Biochemist: The target is a carboxymuconolactone decarboxylase family protein, possibly just one domain. The site pairs greasy helices with an acidic loop. How does an antibody cover the hydrocarbon without stranding the carboxylates?

The target sequence: MDHIEQLRRLAIHSQDIDSDLVPASAAQESAPRDDLIARFAALIAVGGTDASFGAIVDEAVRAQVSAAELVRIVMITAPTVGVPRVVAAAQRLIVALGLDEDQAGPVDRFPSA

The starting Fv, numbered sequentially along each chain: VH: QVQLVQSGAEVKKPGSSVKVSCKASGGSIYRFTISWVRQAPGQGLEWMGWIRAFRGFSNYAQKFQGRVIITADESSNTAYMELNSLKSEDTAVYYCAKVRGYKDEEDGNWFVFFLNIWGQGTMVTVSS VL: DIVLTQTPLSLPVSLGDQASISCRSSQSLNIFAFLTFQHWYLQKPGQSPKLLIYKASNRFSGVPDRFSGSGSGTDFTLKISRVEAEDLGVYFCSQSFLVLDITFGAGTKLELK

Co-folded model of the target and the binder:
């Protein structure tokens, strides 16, 4: 399917985006990393859920997108999406990375000697 | 109680590589976030990167990107830091440390992270 | 990049003296300042660093109350009300941005006159 017909189908169905219109070969030709980054930026803007951020992190592993890169995307979207969205996204990213799991009792004592 | 025990001192030639190990006890290193920090003689601390093996993530400080590889092996309960293309400036004590996070509910559920459990350090000397 | 400037770099004291160590961050208050947290570490001679103060003013478990931290924004202070022999060593100011970016100051060596 050529790109003009792809755009026509999307424009006609703007209320109902049909994912079946995105061919597997086009997805393979695009950089999976670039596609993930675009979807993550959109997710930050709409303010998804812990589950949606978890799915993005899982995809990031497969697409070899680093945690530093995900954080960088959160930071660079701030002029566009505003501080509240960036703050929420940062917290959800921390949860998606599993970094909130270290909250159990920090009983290491300061050495007395 | 979690402890981190590191491999012994190493002497290396410029251009070679070093791989320092960090073995955990009292918990699974695969589920820890392990950070690596180095200290050149008589100098301060320099963060190198971390790994969260359970999630399949690692992250490197920009200065070390392309030269450092941080890995973990669940079966041996050991994390590793490999530094390639060694220079004399890489002479330092290398520490592994467990990252601890907590959620600060008073400040709107912000996560605070620090290094609370440190290995004993591994001296790596790079000389010709 | 955040630069942490500690002053002084060397602090000679007699036992029983009050000591004060300053840390200044090059990062001014910006939209991400609330995602950045300041800590103090102590490295006693021949030992690994240990956490002393987290989140600017909170003593870690087992830290004596003669240690106090204060400050916000870009200017932070660690005070020791009465220096004891076990307090000698190098004090490092640290800031963490989320989980991903940890910065240390050059250190302040607390040593006997």
């Amino acid at each position: 399917m050529d790109h003009i017909e792809q755009l026509r189908r999307l424009a006609i169905h703007s209320q109902d985006i049909d994912s079946d219109l995105v061919p597997a070969s086009a997805a393979q030709e695009s950089a999976p990393r670039d596609d993930l980054i675009a979807r993550f930026a959109a997710l930050i803007a709409v303010g998804g859920t812990d589950a949606s951020f978890g799915a993005i992190v899982d995809e990031a592993v497969r697409a070899q997108v680093s945690a530093a890169e995900l954080v960088r995307i959160v930071m660079i979207t701030a002029p566009t999406v505003g501080v509240p969205r960036v703050v929420a996204a940062a917290q959800r990213l921390i949860v998606a990375l599993g970094l909130d799991e270290d909250q159990a009792g920090p009983v290491d004592r300061f050495p007395s000697a | 109680q979690v402890q981190l025990v590191q491999s012994g001192a190493e002497v290396k030639k410029p251009g070679s590589s070093v791989k320092v190990s960090c073995k955990a006890s009292g918990g699974s290193i695969y589920r820890f976030t392990i950070s690596w920090v180095r200290q050149a003689p008589g100098q301060g601390l320099e963060w190198m990167g971390w790994i969260r093996a359970f999630r399949g993530f690692s992250n490197y400080a920009q200065k070390f990107q392309g030269r450092v590889i941080i890995t973990a092996d669940e079966s041996s309960n050991t994390a590793y830091m490999e530094l390639n293309s060694l220079k004399s400036e890489d002479t330092a004590v290398y520490y592994c440390a467990k990252v601890r996070g907590y959620k600060d509910e008073e400040d709107g559920n912000w996560f605070v992270f620090f290094l609370n459990i440190w290995g004993q350090g591994t001296m790596v000397t790079v000389s010709s | 990049d955040i630069v942490l400037t500690q002053t002084p770099l060397s602090l000679p004291v007699s036992l029983g003296d009050q000591a004060s160590i300053s840390c200044r961050s090059s990062q001014s208050l910006n939209i991400f300042a609330f995602l950045t947290f300041q800590h103090w570490y102590l490295q006693k001679p021949g030992q690994s660093p240990k956490l002393l103060i987290y989140k600017a003013s909170n003593r870690f478990s087992g830290v004596p109350d003669r240690f106090s931290g204060s400050g916000s924004g870009t200017d932070f202070t660690l005070k020791i009300s009465r220096v004891e022999a076990e307090d000698l060593g190098v004090y490092f100011c640290s800031q963490s941005f989320l989980v991903l970016d940890i910065t240390f100051g050059a250190g302040t060596k607390l040593e006997l006159k």

Structural biologist: Every structure and outcome here is a computed prediction, untested by experiment. Initially, the light-chain loops cover target Val71, Met75 and Val87, while the heavy-chain loops reach Ala67, Ile94, Leu97 and Leu99.

Biochemist: What do heavy-chain Tyr102 to Arg and light-chain Leu98 to Val do to affinity?

Structural biologist: They lower it sharply in the prediction, and no reliable pose emerges. Tyr102 has no steady contact to lose, but Leu98 rests on target Val71 and Ala90, which the shorter valine may struggle to reach.

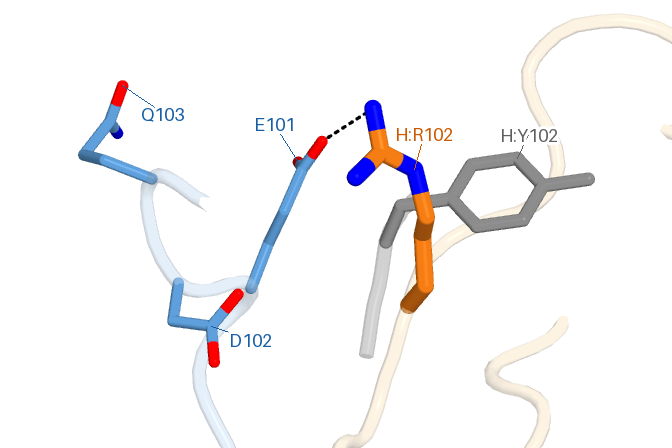
Heavy-chain Tyr102 to Arg near target Glu101, Asp102 and Gln103, with the old side chain gray, the new orange and target residues blue. In every panel, a dashed line is a polar contact in that particular model; the text goes by what most predictions agree on, which may be fewer bonds.

Biochemist: What's the effect of heavy-chain Val99 to Ala with light-chain Leu35 to Glu?

Structural biologist: Negative, as modelled, with the pose uncertain. The original residues only graze target Asp102 and Ala90, respectively. A carboxylate beside that nonpolar helix could be costly.

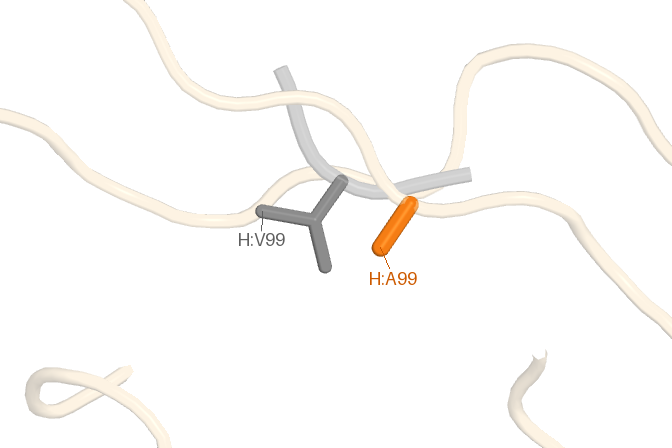
Heavy-chain Val99 to Ala, with no target residue close enough to show.

Biochemist: Would I miss a better binder by dropping the mutant with heavy-chain Phe57 to Leu, Asn109 to Ser and Phe113 to Leu, plus light-chain Leu98 to Thr?

Structural biologist: No, predicted binding declines, and the mutant finds no convincing placement. Phe57 covers a patch including target Val57, Val61 and Leu97; Phe113 meets Ile94 and Leu99. Shrinking both, along with Leu98, may surrender too much packing.

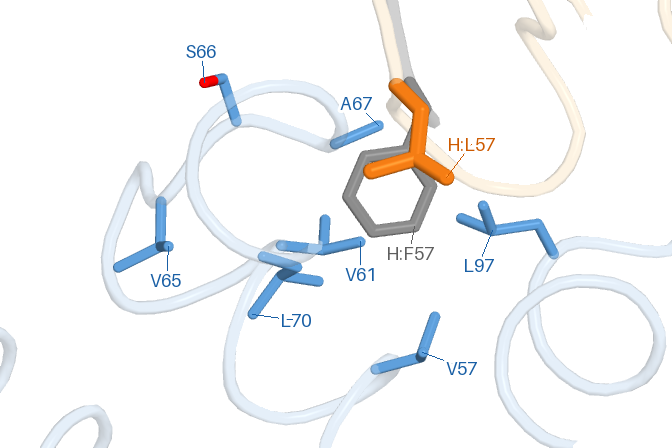
Heavy-chain Phe57 to Leu, overlaid on the earlier pose near target Val57, Val61 and Leu97.

Biochemist: How does affinity respond to heavy-chain Arg52 to Lys and Gly101 to Ala?

Structural biologist: It rises in the model, making this the incumbent. Lysine keeps arginine's hydrogen bond to the target Gly98 backbone, adding contact with Leu99 and a salt bridge to Asp102. Where glycine merely brushes the loop, Ala101 packs against Asp102 and hydrogen-bonds backbone to backbone. Either substitution could be helping to secure the acidic loop.

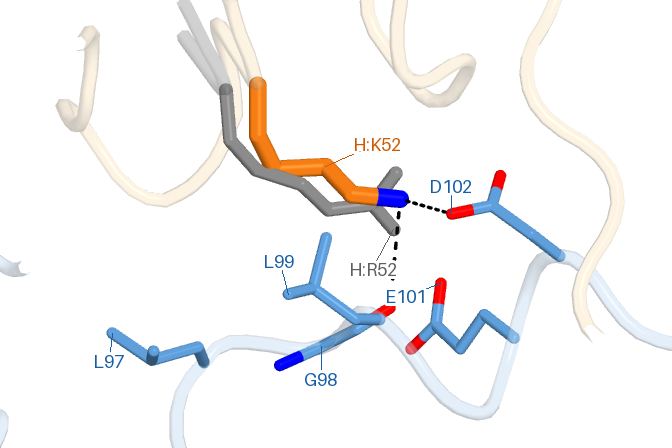
Heavy-chain Arg52 to Lys beside target Gly98, Leu99 and Asp102.

Biochemist: Your verdict on heavy-chain Glu106 to Asp with Phe111 to Ile?

Structural biologist: Negative, by prediction. Position 106 makes no lasting contact either way. Ile111 retains target Ile94 and Asp100 but loses Gln103. Heavy-chain Thr33 and Lys52 also release target Asp102, which may matter more.

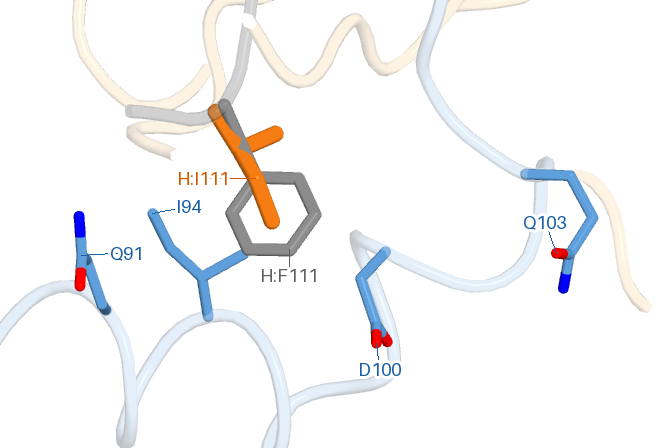
Heavy-chain Phe111 to Ile near target Ile94, Asp100 and Gln103.

Biochemist: Would skipping heavy-chain Phe57 to Met with Phe111 to Leu cost me a better binder?

Structural biologist: No, it's predicted to bind about the same, so the incumbent stays. Flexible, nonpolar methionine covers most of phenylalanine's patch, and heavy-chain Arg55 picks up the target Val57 contact it drops. Leu111 loses target Ile94 but keeps Asp100 and Gln103.

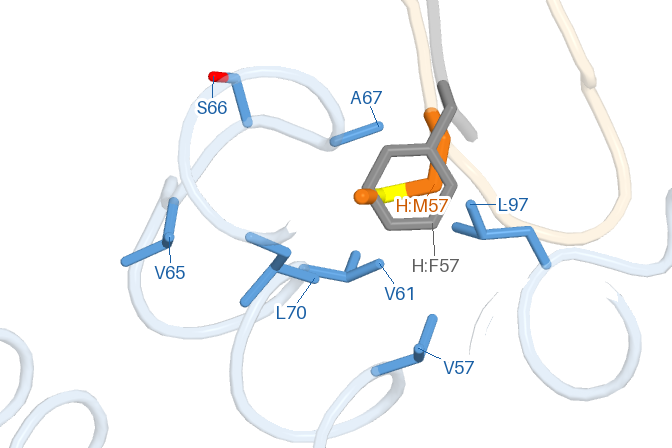
Heavy-chain Phe57 to Met among target Val57, Val61, Ala67 and Leu97.

Biochemist: What happens with heavy-chain Arg55 to Val, Asn59 to Trp and Arg100 to Tyr, plus light-chain Leu100 to Tyr?

Structural biologist: Predicted affinity falls, and the pose is different. Trp59 and light-chain Tyr100 both meet target Val71 and Met75, but heavy-chain Tyr100 loses Gln103. Valine also cannot reproduce Arg55's salt bridge to target Asp58 or hydrogen bond to the Ala96 backbone. The added packing apparently doesn't compensate.

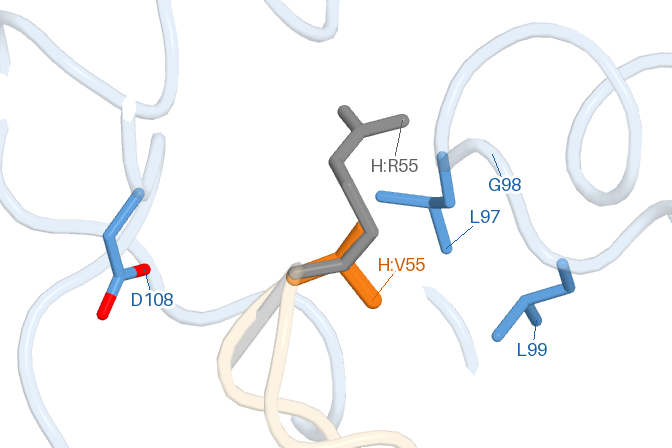
Heavy-chain Arg55 to Val near target Leu97, Gly98 and Leu99, with the old binder overlaid on the new pose.

Biochemist: Heavy-chain Phe57 to Gln with light-chain Phe60 to Tyr?

Structural biologist: Negative, in the calculation. Polar glutamine keeps only target Leu97 from phenylalanine's patch, and Tyr60 loses contact with target Asp108. Heavy-chain Arg55 also abandons target Asp58 and Ala96 for Glu101. I suspect that greasy patch needs a nonpolar partner.

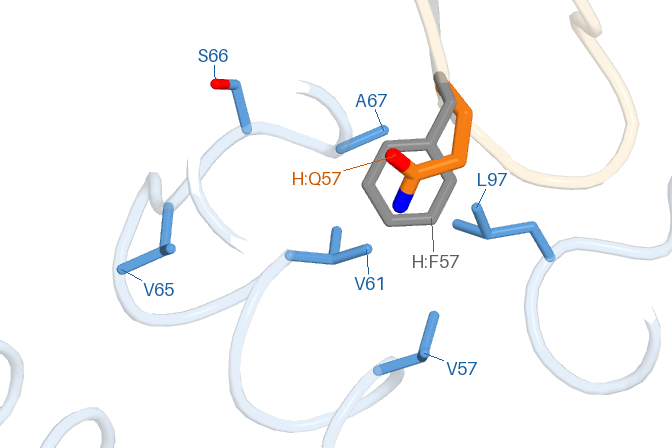
Heavy-chain Phe57 to Gln near target Val57, Val61 and Leu97.

Biochemist: Can I leave out heavy-chain Lys103 to Arg, Phe111 to Ile and Phe113 to Leu, combined with light-chain Phe34 to Ala?

Structural biologist: Keep it; it's predicted to bind better and becomes the incumbent. The contacts don't explain why. None of the new heavy-chain residues touches the target steadily here, and Ala34 only skims target Val87, though light-chain Ile31 gains Val83. Ile111 and Leu113 each appeared in weaker mutants, so context seems to matter.

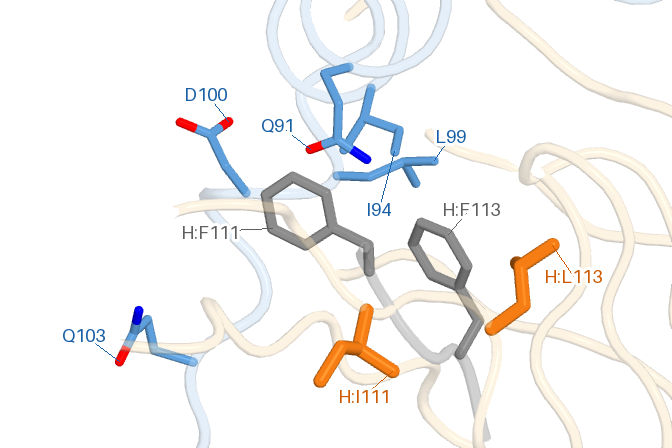
Heavy-chain Phe111 to Ile and Phe113 to Leu near target Ile94, Leu99 and Asp100.

Biochemist: What do heavy-chain Ile117 to Thr and light-chain Leu98 to Arg do to affinity?

Structural biologist: They greatly reduce it in the model, leaving no trustworthy pose. Ile117 has no regular target contact, whereas Leu98 sits among target Val71, Met75 and Ala90. Burying a charge there is the likelier problem.

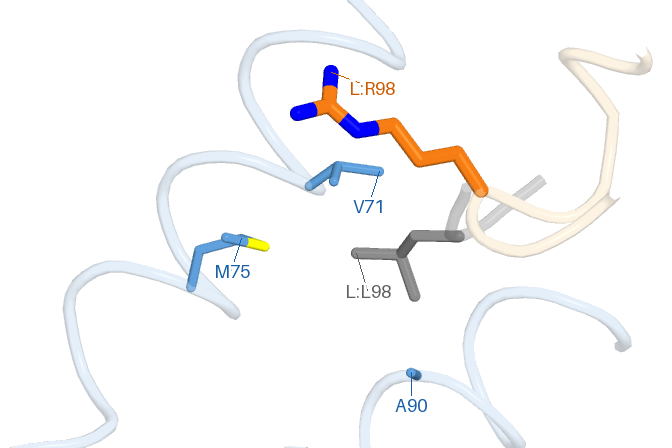
Light-chain Leu98 to Arg, overlaid on the earlier pose beside target Val71, Met75 and Ala90.

Biochemist: And the effect of heavy-chain Trp110 to Ile with light-chain Leu98 to Phe?

Structural biologist: Positive, as predicted, and this is now the incumbent. Phe98 keeps target Val71 and Ala90 and trades Met75 for Val74, Leu93 and Ile94. Ile110 gives up tryptophan's packing and backbone hydrogen bond, just grazing target Gln91. The pose shifts, bringing light-chain Phe32 onto target Ala78 and Ala34 onto Val87. The ring plausibly fills the space between helices better, though removing tryptophan may contribute.

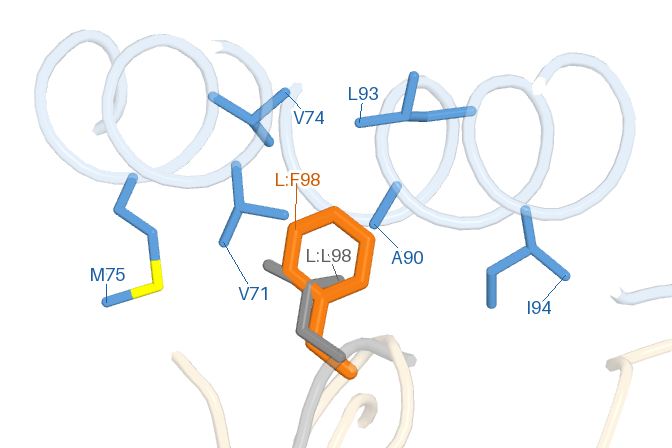
Light-chain Leu98 to Phe among target Val71, Val74, Ala90, Leu93 and Ile94.

Biochemist: Would I lose a better binder by omitting heavy-chain Gly108 to Pro with Asn109 to Asp?

Structural biologist: No, modelled binding weakens. Position 108 still lacks steady contact, and 109 still skims target Gln91. But the pose moves, and heavy-chain Arg55 swaps target Asp58 for Glu101. Proline's rigidity or the added charge may reshape the loop.

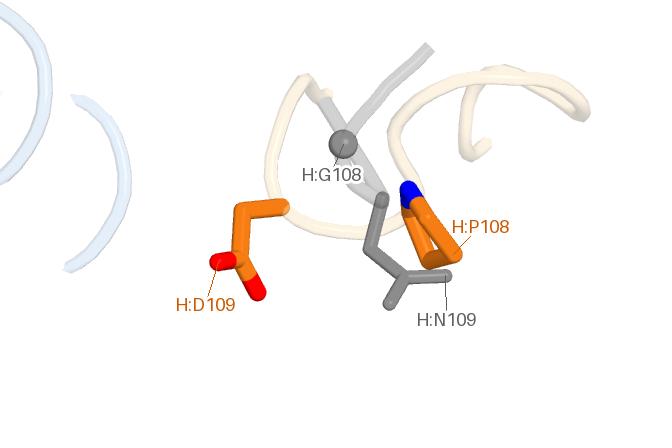
Heavy-chain Gly108 to Pro and Asn109 to Asp, with no target residue near enough to draw.

Biochemist: Where do heavy-chain Arg55 to Leu and light-chain Val99 to Met take affinity?

Structural biologist: Steeply down, by prediction. Leu55 still touches target Leu97 but forfeits the bonds to Asp58 and Ala96. Met99 exchanges target Val71 for Ile94 and Leu97, while heavy-chain Trp50 loses target Leu99. As with valine at 55, I suspect the missing polar bonds.

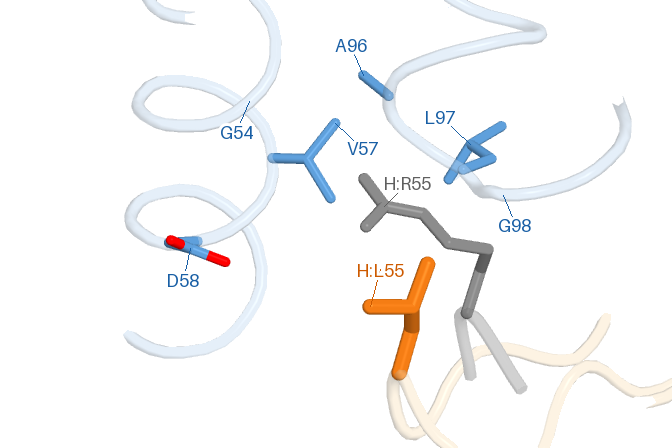
Heavy-chain Arg55 to Leu near target Asp58, Ala96 and Leu97.

Biochemist: Briefly, the effect of heavy-chain Ile111 to Val with Leu113 to Tyr?

Structural biologist: Strongly negative in the model, with no dependable pose. In the present incumbent, Ile111 lies against target Ile94 and Asp100, its backbone hydrogen-bonded to Gln91, and Leu113 meets Leu99. Valine may leave a gap, or tyrosine may crowd its neighbors.

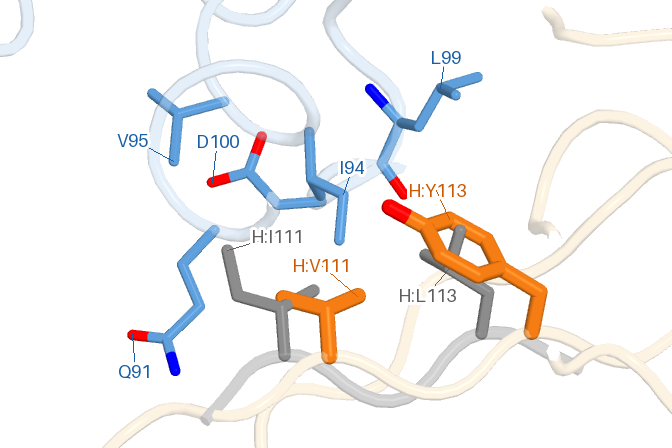
Heavy-chain Ile111 to Val and Leu113 to Tyr near target Gln91, Ile94 and Leu99.

Biochemist: Suppose I drop heavy-chain Thr33 to Met with Arg103 to Tyr. Do I miss an improvement?

Structural biologist: No, expected binding is far weaker. Met33 keeps threonine's contact with target Leu99, while Tyr103 replaces a salt bridge to Asp100 with a hydrogen bond and packing. The pose shifts and light-chain Val99 leaves target Val71. Lost charge pairing or methionine's bulk could be responsible.

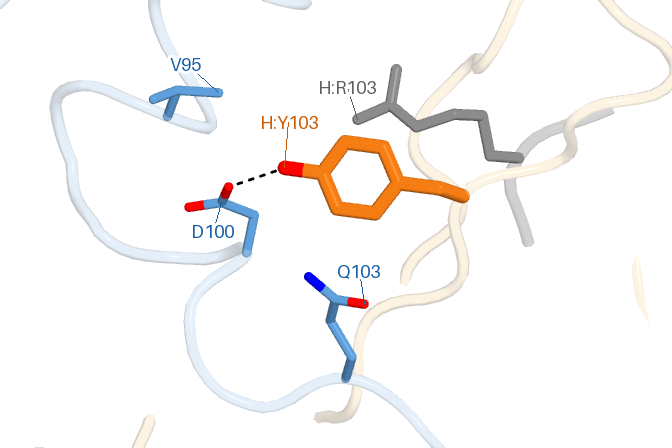
Heavy-chain Arg103 to Tyr beside target Val95, Asp100 and Gln103.

Biochemist: What do heavy-chain Phe32 to Ile and light-chain Leu35 to Ile do to affinity?

Structural biologist: They lower it greatly, as computed. Ile32 loses target Gln103, and Ile35 loses Val87 and Ala90. As the pose shifts, neighboring light-chain residues also release target Ala78, Val83 and Val87. Leucine and isoleucine are isomers, but branching nearer the backbone may spoil the fit.

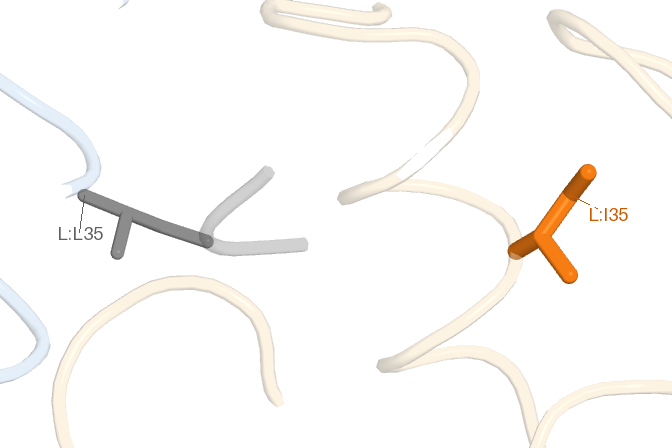
Light-chain Leu35 to Ile, with the old binder overlaid on the new pose and no target residue in range.

Biochemist: Which design comes out best overall?

Structural biologist: The one carrying heavy-chain Lys52, Ala101, Arg103, Ile110, Ile111 and Leu113 with light-chain Ala34 and Phe98. It is predicted to bind far better than the start, with moderate confidence in the interface.

Its sequence: VH: QVQLVQSGAEVKKPGSSVKVSCKASGGSIYRFTISWVRQAPGQGLEWMGWIKAFRGFSNYAQKFQGRVIITADESSNTAYMELNSLKSEDTAVYYCAKVRAYRDEEDGNIIVLFLNIWGQGTMVTVSS VL: DIVLTQTPLSLPVSLGDQASISCRSSQSLNIFAALTFQHWYLQKPGQSPKLLIYKASNRFSGVPDRFSGSGSGTDFTLKISRVEAEDLGVYFCSQSFFVLDITFGAGTKLELK

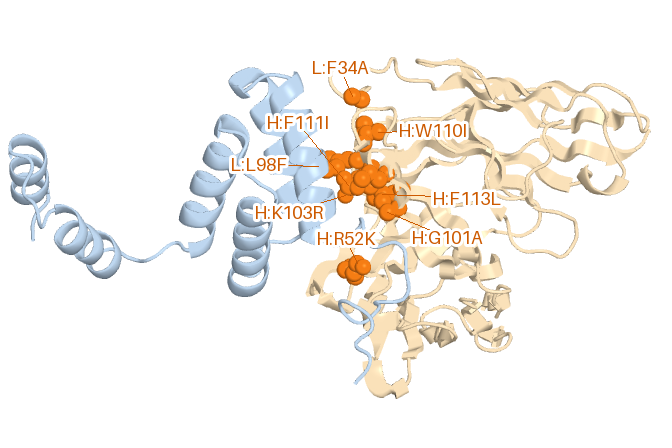
The final complex, with the target pale blue, the binder pale orange and side chains differing from the start as orange spheres.

Biochemist: So what does this target want?

Structural biologist: The substitutions came in groups, so individual roles are inferred. The predictions favor nonpolar side chains on the helices: light-chain Phe98 among target Val71, Val74 and Leu93, light-chain Leu35 on Val87 and Ala90, and phenylalanine, or perhaps methionine, at heavy-chain 57 over Val61 and Leu97. Heavy-chain Ile111 and Leu113 supply aliphatic cover for target Ile94 and Leu99.

Around that core they favor positive heavy-chain residues: Arg55 for target Asp58 and the Ala96 backbone, Lys52 for the Gly98 backbone, Arg100 for Asp102 and Arg103 for Asp100. They argue against charged or polar groups on the greasy patches, shrinking light-chain 98, and trading those arginines for uncharged side chains.